Student: The target is a flavin reductase from Micromonospora coxensis, and the binder is a nanobody.

Target sequence: MVSGHLPRRPSWACRGCAEPWPCPAYRRRLRPAQQPLAVVVLTTQAVDAIRDLAEPPERVLRRFLWFTPLTEADCLAVLRSTGHA

Starting nanobody: QVQLQESGGGLVQAGDSLRLSCAASGRTSSRRVMGWFRQAPGKEREFVAGILSFSGSTHYADFVKGRFTISRDNVKNTVYLQMNSLKPEDTAVYYCAAIESGKDSYDENYFDYWGQGTQVTVSS

Here is the predicted structure of the unmutated complex.
């Protein structure tokens, strides 16, 4: 586990390095075998971040998930769900 | 505030199937994520499968290789893990876990709620 590299709400900066979450240190340490769990966790975080950040929801999702194998269909489903929140 | 209760574990033979259940009680959220983890003796706990309640999408660890299926019943507030073609290396305690959105902070575990676990033993 990468100690100290966790998001801080409402800014969504990394607690450890202050870079925008998901920070470079977190992304560099994410091995392919960990990607299925990471997608689950990061998508949940992105939904929360859409509520905190004054950015278009699509931009927030891209920031959180661009480096993962999430499909376009999954991204669209997440965007639709944020309209229900 | 969410309690998770696993059931369905047991002793089976290699090649058998088994269905685990995880009943969730307490506060519910349309943005909840449910997952299954497992821990074999002497090994670290590892992710098995997850389902995103808000999109319905499912995600699996590579070792699953199509043998396991996660699903949900929103009426019963229950998540299932159908395990087919079981192998001795699938022997582990299986844990149900959940993330709730809207929390103020995240820690290194990421999942907020955990069940007690249910033992699955696959004999050769």
């Amino acid at each position: 586990m990468v100690s100290g590299h966790l998001p801080r709400r409402p800014s969504w900066a990394c607690r450890g390095c202050a870079e925008p979450w998901p920070c470079p240190a977190y992304r560099r340490r994410l091995r392919p075998a960990q990607q299925p769990l990471a997608v689950v966790v990061l998508t949940t975080q992105a939904v929360d971040a859409i509520r905190d950040l004054a950015e278009p929801p699509e931009r927030v999702l891209r920031r959180f998930l661009w480096f993962t194998p999430l499909t376009e269909a999954d991204c669209l489903a997440v965007l639709r769900s944020t309209g229900h929140a | 505030q969410v309690q998770l209760q696993e059931s369905g574990g047991g002793l089976v033979q290699a090649g058998d199937s088994l269905r685990l259940s995880c009943a969730a009680s307490g506060r519910t959220s349309s943005r909840r994520v449910m997952g299954w983890f497992r821990q074999a003796p002497g090994k670290e706990r590892e992710f098995v499968a997850g389902i995103l309640s808000f999109s319905g999408s499912t995600h699996y660890a590579d070792f699953v290789k199509g043998r396991f299926t996660i699903s949900r019943d929103n009426v019963k507030n229950t998540v299932y893990l159908q395990m087919n073609s079981l192998k001795p290396e699938d022997t582990a305690v299986y844990y149900c876990a959940a993330i709730e959105s809207g929390k103020d902070s995240y820690d290194e575990n990421y999942f907020d709620y955990w069940g007690q676990g249910t033992q699955v033993t696959v004999s050769s």

Where does it sit?

Tutor: Along the target's helix from P36 to D48, reaching a second helix around V78 and an arginine-rich loop near the N-terminus. Numbering is sequential along each chain, not an antibody scheme. All structures and binding effects here come from computation rather than measurement. Each round mutates the template, the best design so far.

Student: Is the Y110→N/F111→I variant, altered in CDR3, predicted to be the better binder?

Tutor: No, predicted worse. N110 keeps the tyrosine's contact with target V41 but misses L6, and I111 loses the phenylalanine's hold on L37. Less hydrophobic coverage is a plausible cause.

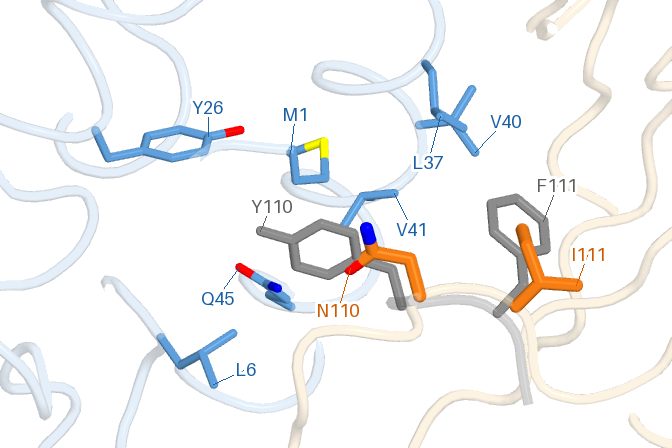
Y110→N/F111→I near target L6, L37 and V41, with old side chains gray, new ones orange and target residues blue. Here and below, any dashes link polar atoms that lie close in one sampled model; some don't hold up in repeat predictions, and the text doesn't count them.

Student: Does Y106→I/F111→Y, also in CDR3, favour binding?

Tutor: It is predicted to disfavour it strongly, and no reliable pose emerges. Y106 lies against target P7, R9, W12 and Q45, and hydrogen-bonds to D48 and, through backbone, R15. Isoleucine lacks its ring and hydroxyl, though the mutation at 111 may contribute.

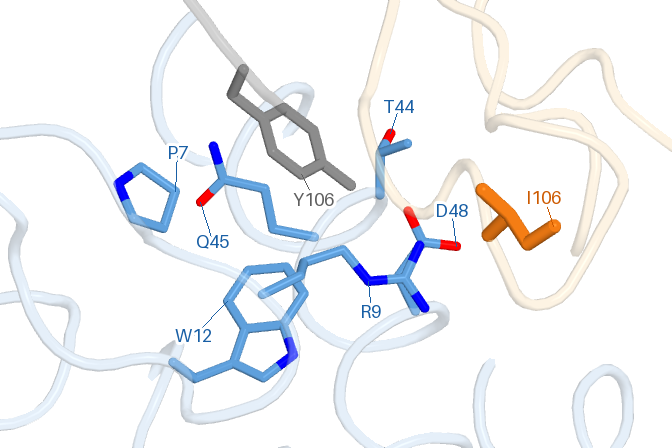
Y106→I laid onto the template's pose, near target P7, W12 and D48.

Student: How does I99→V/G102→P in CDR3 affect the thermodynamic favourability of binding?

Tutor: It is computed to be about the same. Position 99 loses target V41 and T44, and backbone hydrogen bonds from 102 to D48 and from 106 to R15 disappear. Binder F54 and Y110 pick up T44, perhaps compensating.

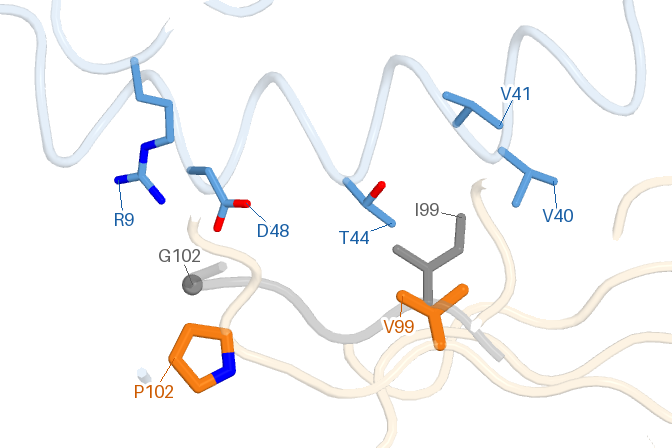
I99→V/G102→P beside target V41, T44 and D48.

Student: Is complex formation favoured or disfavoured by Y110→G/F111→Y?

Tutor: Disfavoured, the prediction says. Y111 keeps target L37 and adds V40, but glycine gives up L6 and V41, and binder Y106 loses its bond to R15. Those losses seem to outweigh the gain.

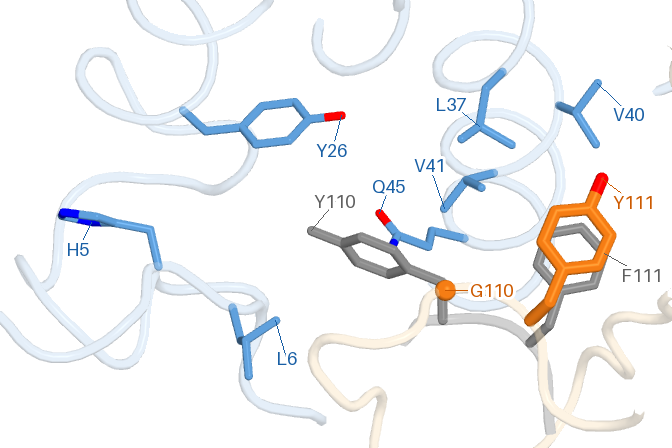
Y110→G/F111→Y near target L6, L37, V40 and V41.

Student: Does F54→A/Y106→R outperform the template?

Tutor: No, it is predicted to underperform, in a different pose. F54, in CDR2, bridges the target's helices at T43, V47, V78 and S81. A54 instead makes a backbone hydrogen bond to E72, while R106 only grazes W66. Removing both rings probably unseats the binder.

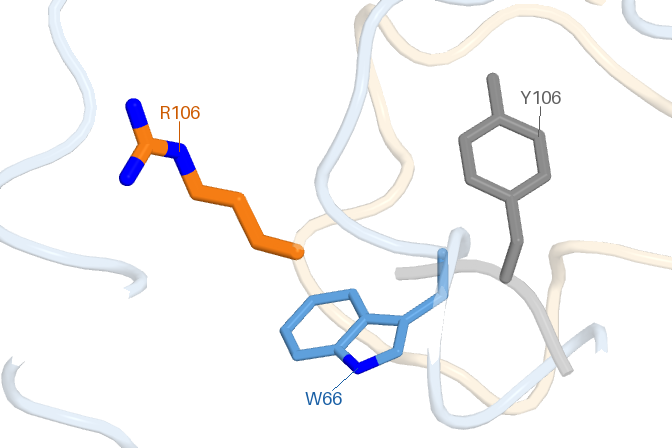
Y106→R near target W66, with the old binder laid onto the new pose.

Student: Is L52→F/F54→N, in CDR2, expected to bind better?

Tutor: No, far worse, with no dependable pose. L52 rests against target V40 and T43. A ring there may crowd the helix, while polar asparagine may poorly cover the valines beneath 54.

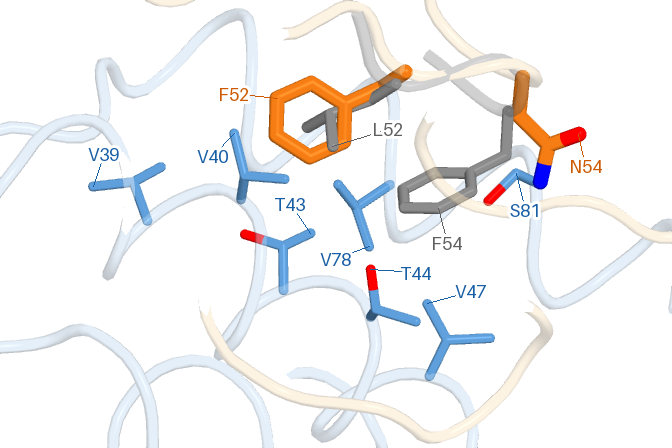
L52→F/F54→N laid onto the template's pose, near target V40, T43, V47 and V78.

Student: Does Y106→G/F111→L help binding or hinder it?

Tutor: It hinders it greatly in the prediction, and the binder cannot be placed confidently. Glycine removes the side chain lying against target P7 and W12, and leucine replaces the ring on L37. Either could matter.

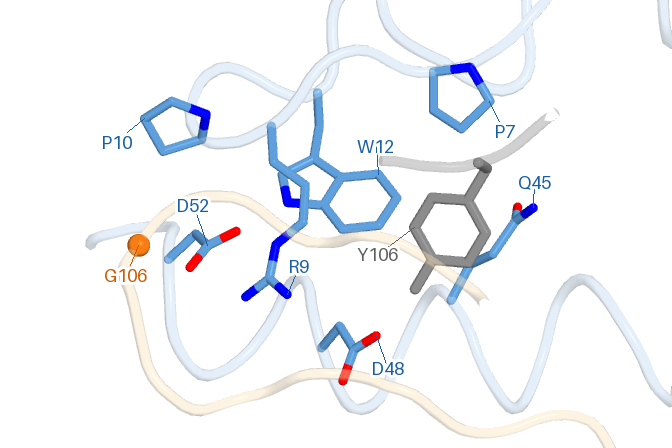
Y106→G laid onto the template's pose, near target P7, R9, W12 and D48.

Student: What does F54→D/S55→Y do to the favourability of binding?

Tutor: The computed favourability drops sharply, leaving no trustworthy pose. Burying aspartate against target V47 and V78 would be costly, and tyrosine may be too bulky where serine touches A77.

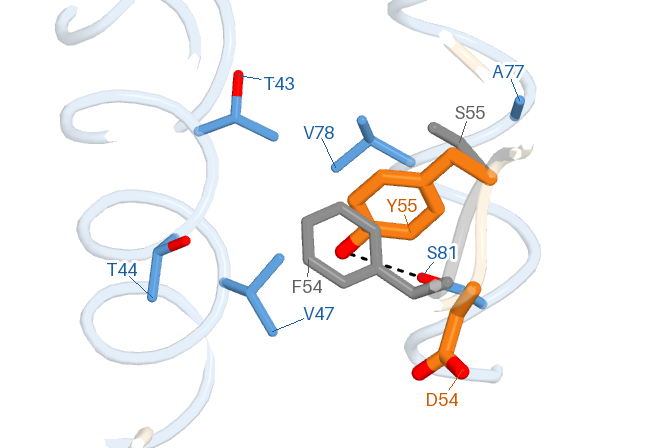
F54→D/S55→Y near target V47, A77 and V78.

Student: Is the complex favoured or disfavoured by S55→I/Y110→S?

Tutor: Favoured, by prediction, so this becomes the template. I55 extends serine's contact with target A77 to V78, a sensible hydrophobic match, and binder H59 gains P36. S110 loses L6 but keeps V41. Neither mutation is tested alone, but tyrosine at 110 appears dispensable.

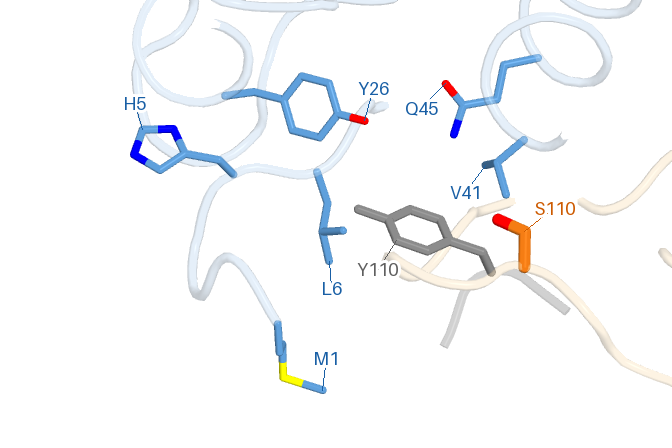
Y110→S near target L6 and V41.

Student: Does F54→R/I99→G beat this template?

Tutor: No, it is predicted to fall far behind, without a credible pose. Arginine brings charge to the largely nonpolar patch between the target's helices, and glycine removes the side chain touching T44. Both are plausible costs.

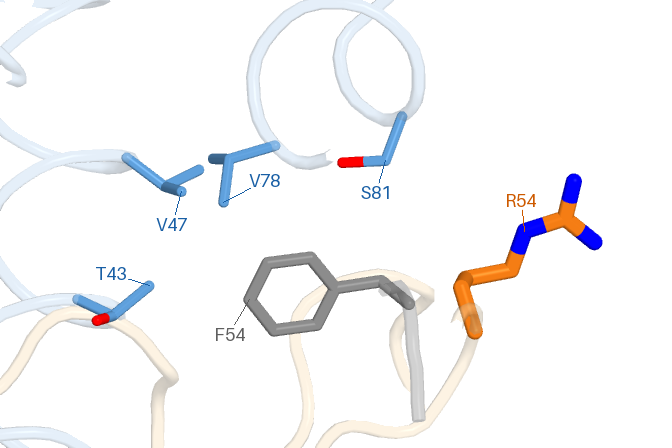
F54→R laid onto the template's pose, near target T43, V47, V78 and S81.

Student: Is S105→L/Y106→K, in CDR3, predicted to be the better binder?

Tutor: No, predicted worse. Serine only brushes target R15, whereas L105 takes over the tyrosine's contacts with P7, W12 and Q45, and binder S101 takes over hydrogen bonding to D48. K106 finds no steady partner, perhaps because nearby target arginines repel it.

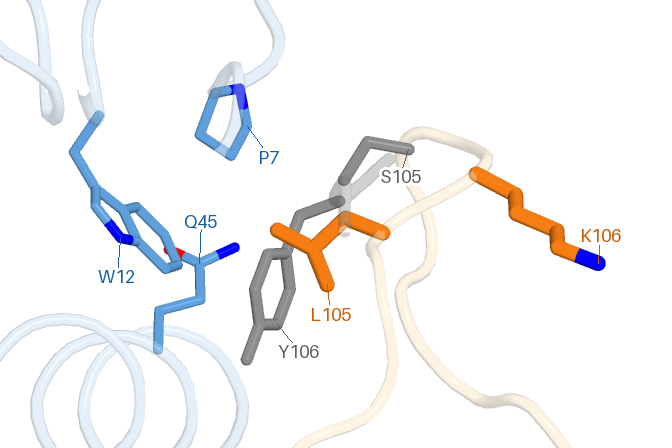
S105→L/Y106→K near target P7, W12 and Q45, with the old binder laid onto the new pose.

Student: Does F54→S/D104→R favour binding or disfavour it?

Tutor: Neither, the prediction suggests. S54 gives up the ring's contacts and merely skims target S81. Position 104 in CDR3 hardly meets R9 before or after, and binder V33 gains contact with V40. The contacts don't explain why losing F54 is tolerated here.

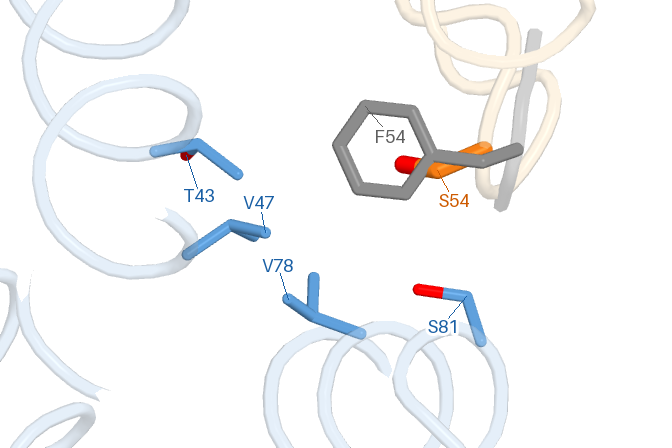
F54→S near target T43, V47, V78 and S81.

Student: How is thermodynamic favourability affected by S53→F/Y106→D?

Tutor: It is predicted to rise, giving a new template with a shifted pose. Position 53 in CDR2 has no steady target contact either way. D106 leaves the tyrosine's site for target L6, W21 and Y26. Binder R32 in CDR1 now touches T44 and forms a salt bridge with D48, and V33 gains V40, while F54 loses S81 and K103 its backbone bond to R9. The gain may come from this rearrangement as a whole.

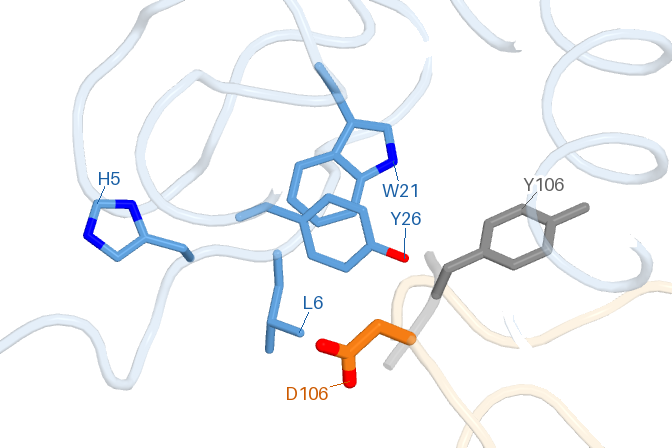
Y106→D near target L6, W21 and Y26, with the old binder laid onto the new pose.

Student: Is complex formation helped or hurt by R32→L/F54→P?

Tutor: Badly hurt in the prediction, with no convincing pose. Leucine cannot form the salt bridge to target D48. Proline removes the ring lying on T43, T44 and V47 and may distort CDR2.

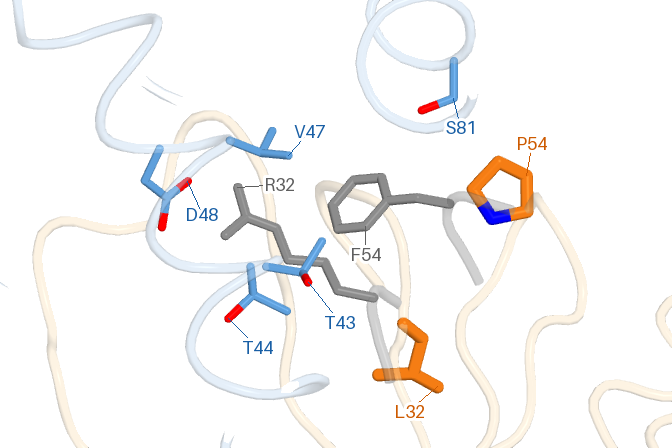
R32→L/F54→P laid onto the template's pose, near target T44, V47 and D48.

Student: Does S30→D/D104→E outperform the template?

Tutor: Yes, it is predicted to, and it takes over as template. Position 30 in CDR1 has no steady target contact before or after. E104 keeps aspartate's contact with target R9 and salt bridge to R15, adding P7, R8 and a hydrogen bond to R9's backbone. Its extra reach probably helps, though D30 may contribute. Binder G102 gains backbone bonds to R9 and D48, and H59 gains V39, while framework F37 loses target L37.

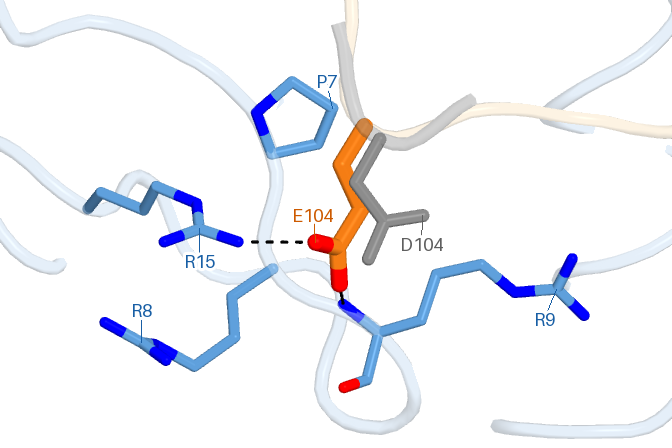
D104→E beside target P7, R8, R9 and R15.

Student: Is I99→N/S105→T expected to be the stronger binder?

Tutor: No, much weaker. N99 loses the contact with target T44, and T105 loses serine's backbone hydrogen bond to Q45. A polar group at 99 or a branched one at 105 may unsettle CDR3.

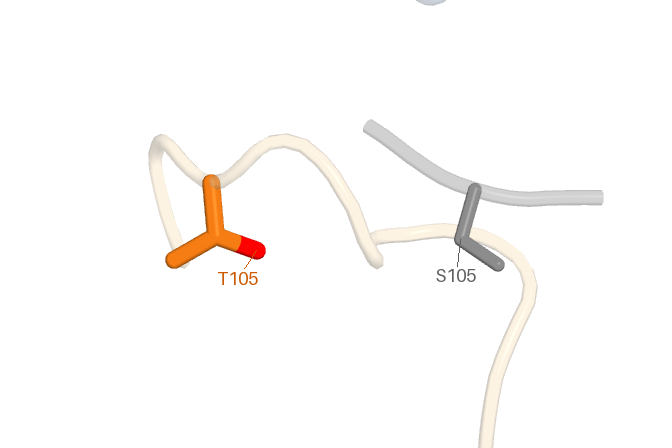
S105→T with the old binder laid onto the new pose, and no target residue close enough to draw.

Student: Does V33→I/G102→T favour binding?

Tutor: It is predicted to disfavour it heavily, and no pose is reliable. V33, in CDR1, sits against target V40, and G102's backbone bonds to R9 and D48. Added bulk at either position may not fit.

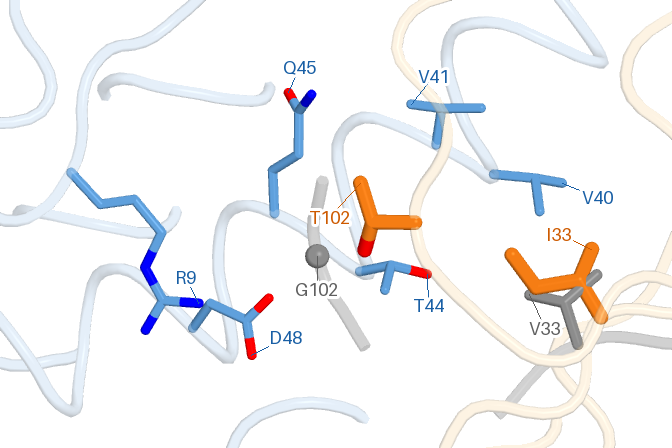
V33→I/G102→T near target R9, V40 and D48.

Student: Which design is best overall?

Tutor: The one carrying S30→D/S53→F/S55→I/D104→E/Y106→D/Y110→S. It is predicted to bind far better than the start, with a confidently modelled interface.

Final nanobody: QVQLQESGGGLVQAGDSLRLSCAASGRTSDRRVMGWFRQAPGKEREFVAGILFFIGSTHYADFVKGRFTISRDNVKNTVYLQMNSLKPEDTAVYYCAAIESGKESDDENSFDYWGQGTQVTVSS

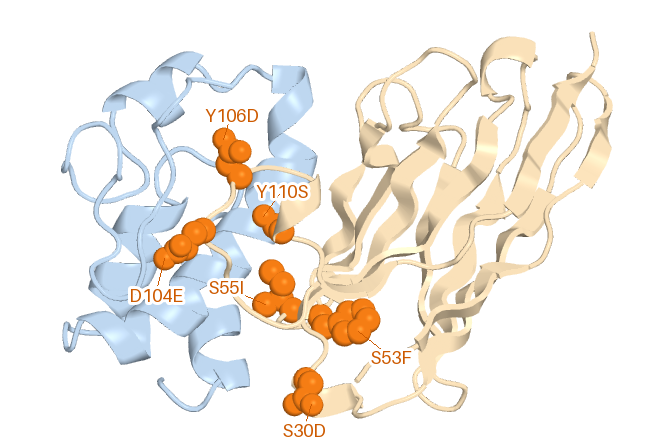
The final complex, with the target pale blue, the binder pale orange and side chains differing from the start as orange spheres.

Student: What does this target want from a binder?

Tutor: The predictions favour mostly hydrophobic coverage of its helices. Binder F47 and F111 cover target L37; V33, L52 and H59 cover V40; I99 meets T44; and I55 lies on A77 and V78. F54 spans both helices, while a small serine suffices at 110, against V41.

Around that patch, they favour complementary charges: binder R32 with target D48, E104 with R15, and D106, which reaches R29 in the final model. The backbone of binder residues 102, 103 and 105 adds hydrogen bonds to R9, D48 and Q45.

They discourage positive charge at 106, glycine or asparagine at 99, extra bulk at 33 and 102 together, and most replacements of F54, although the variant with serine there holds level. Every mutation comes paired with another, so these preferences for individual positions remain inferences.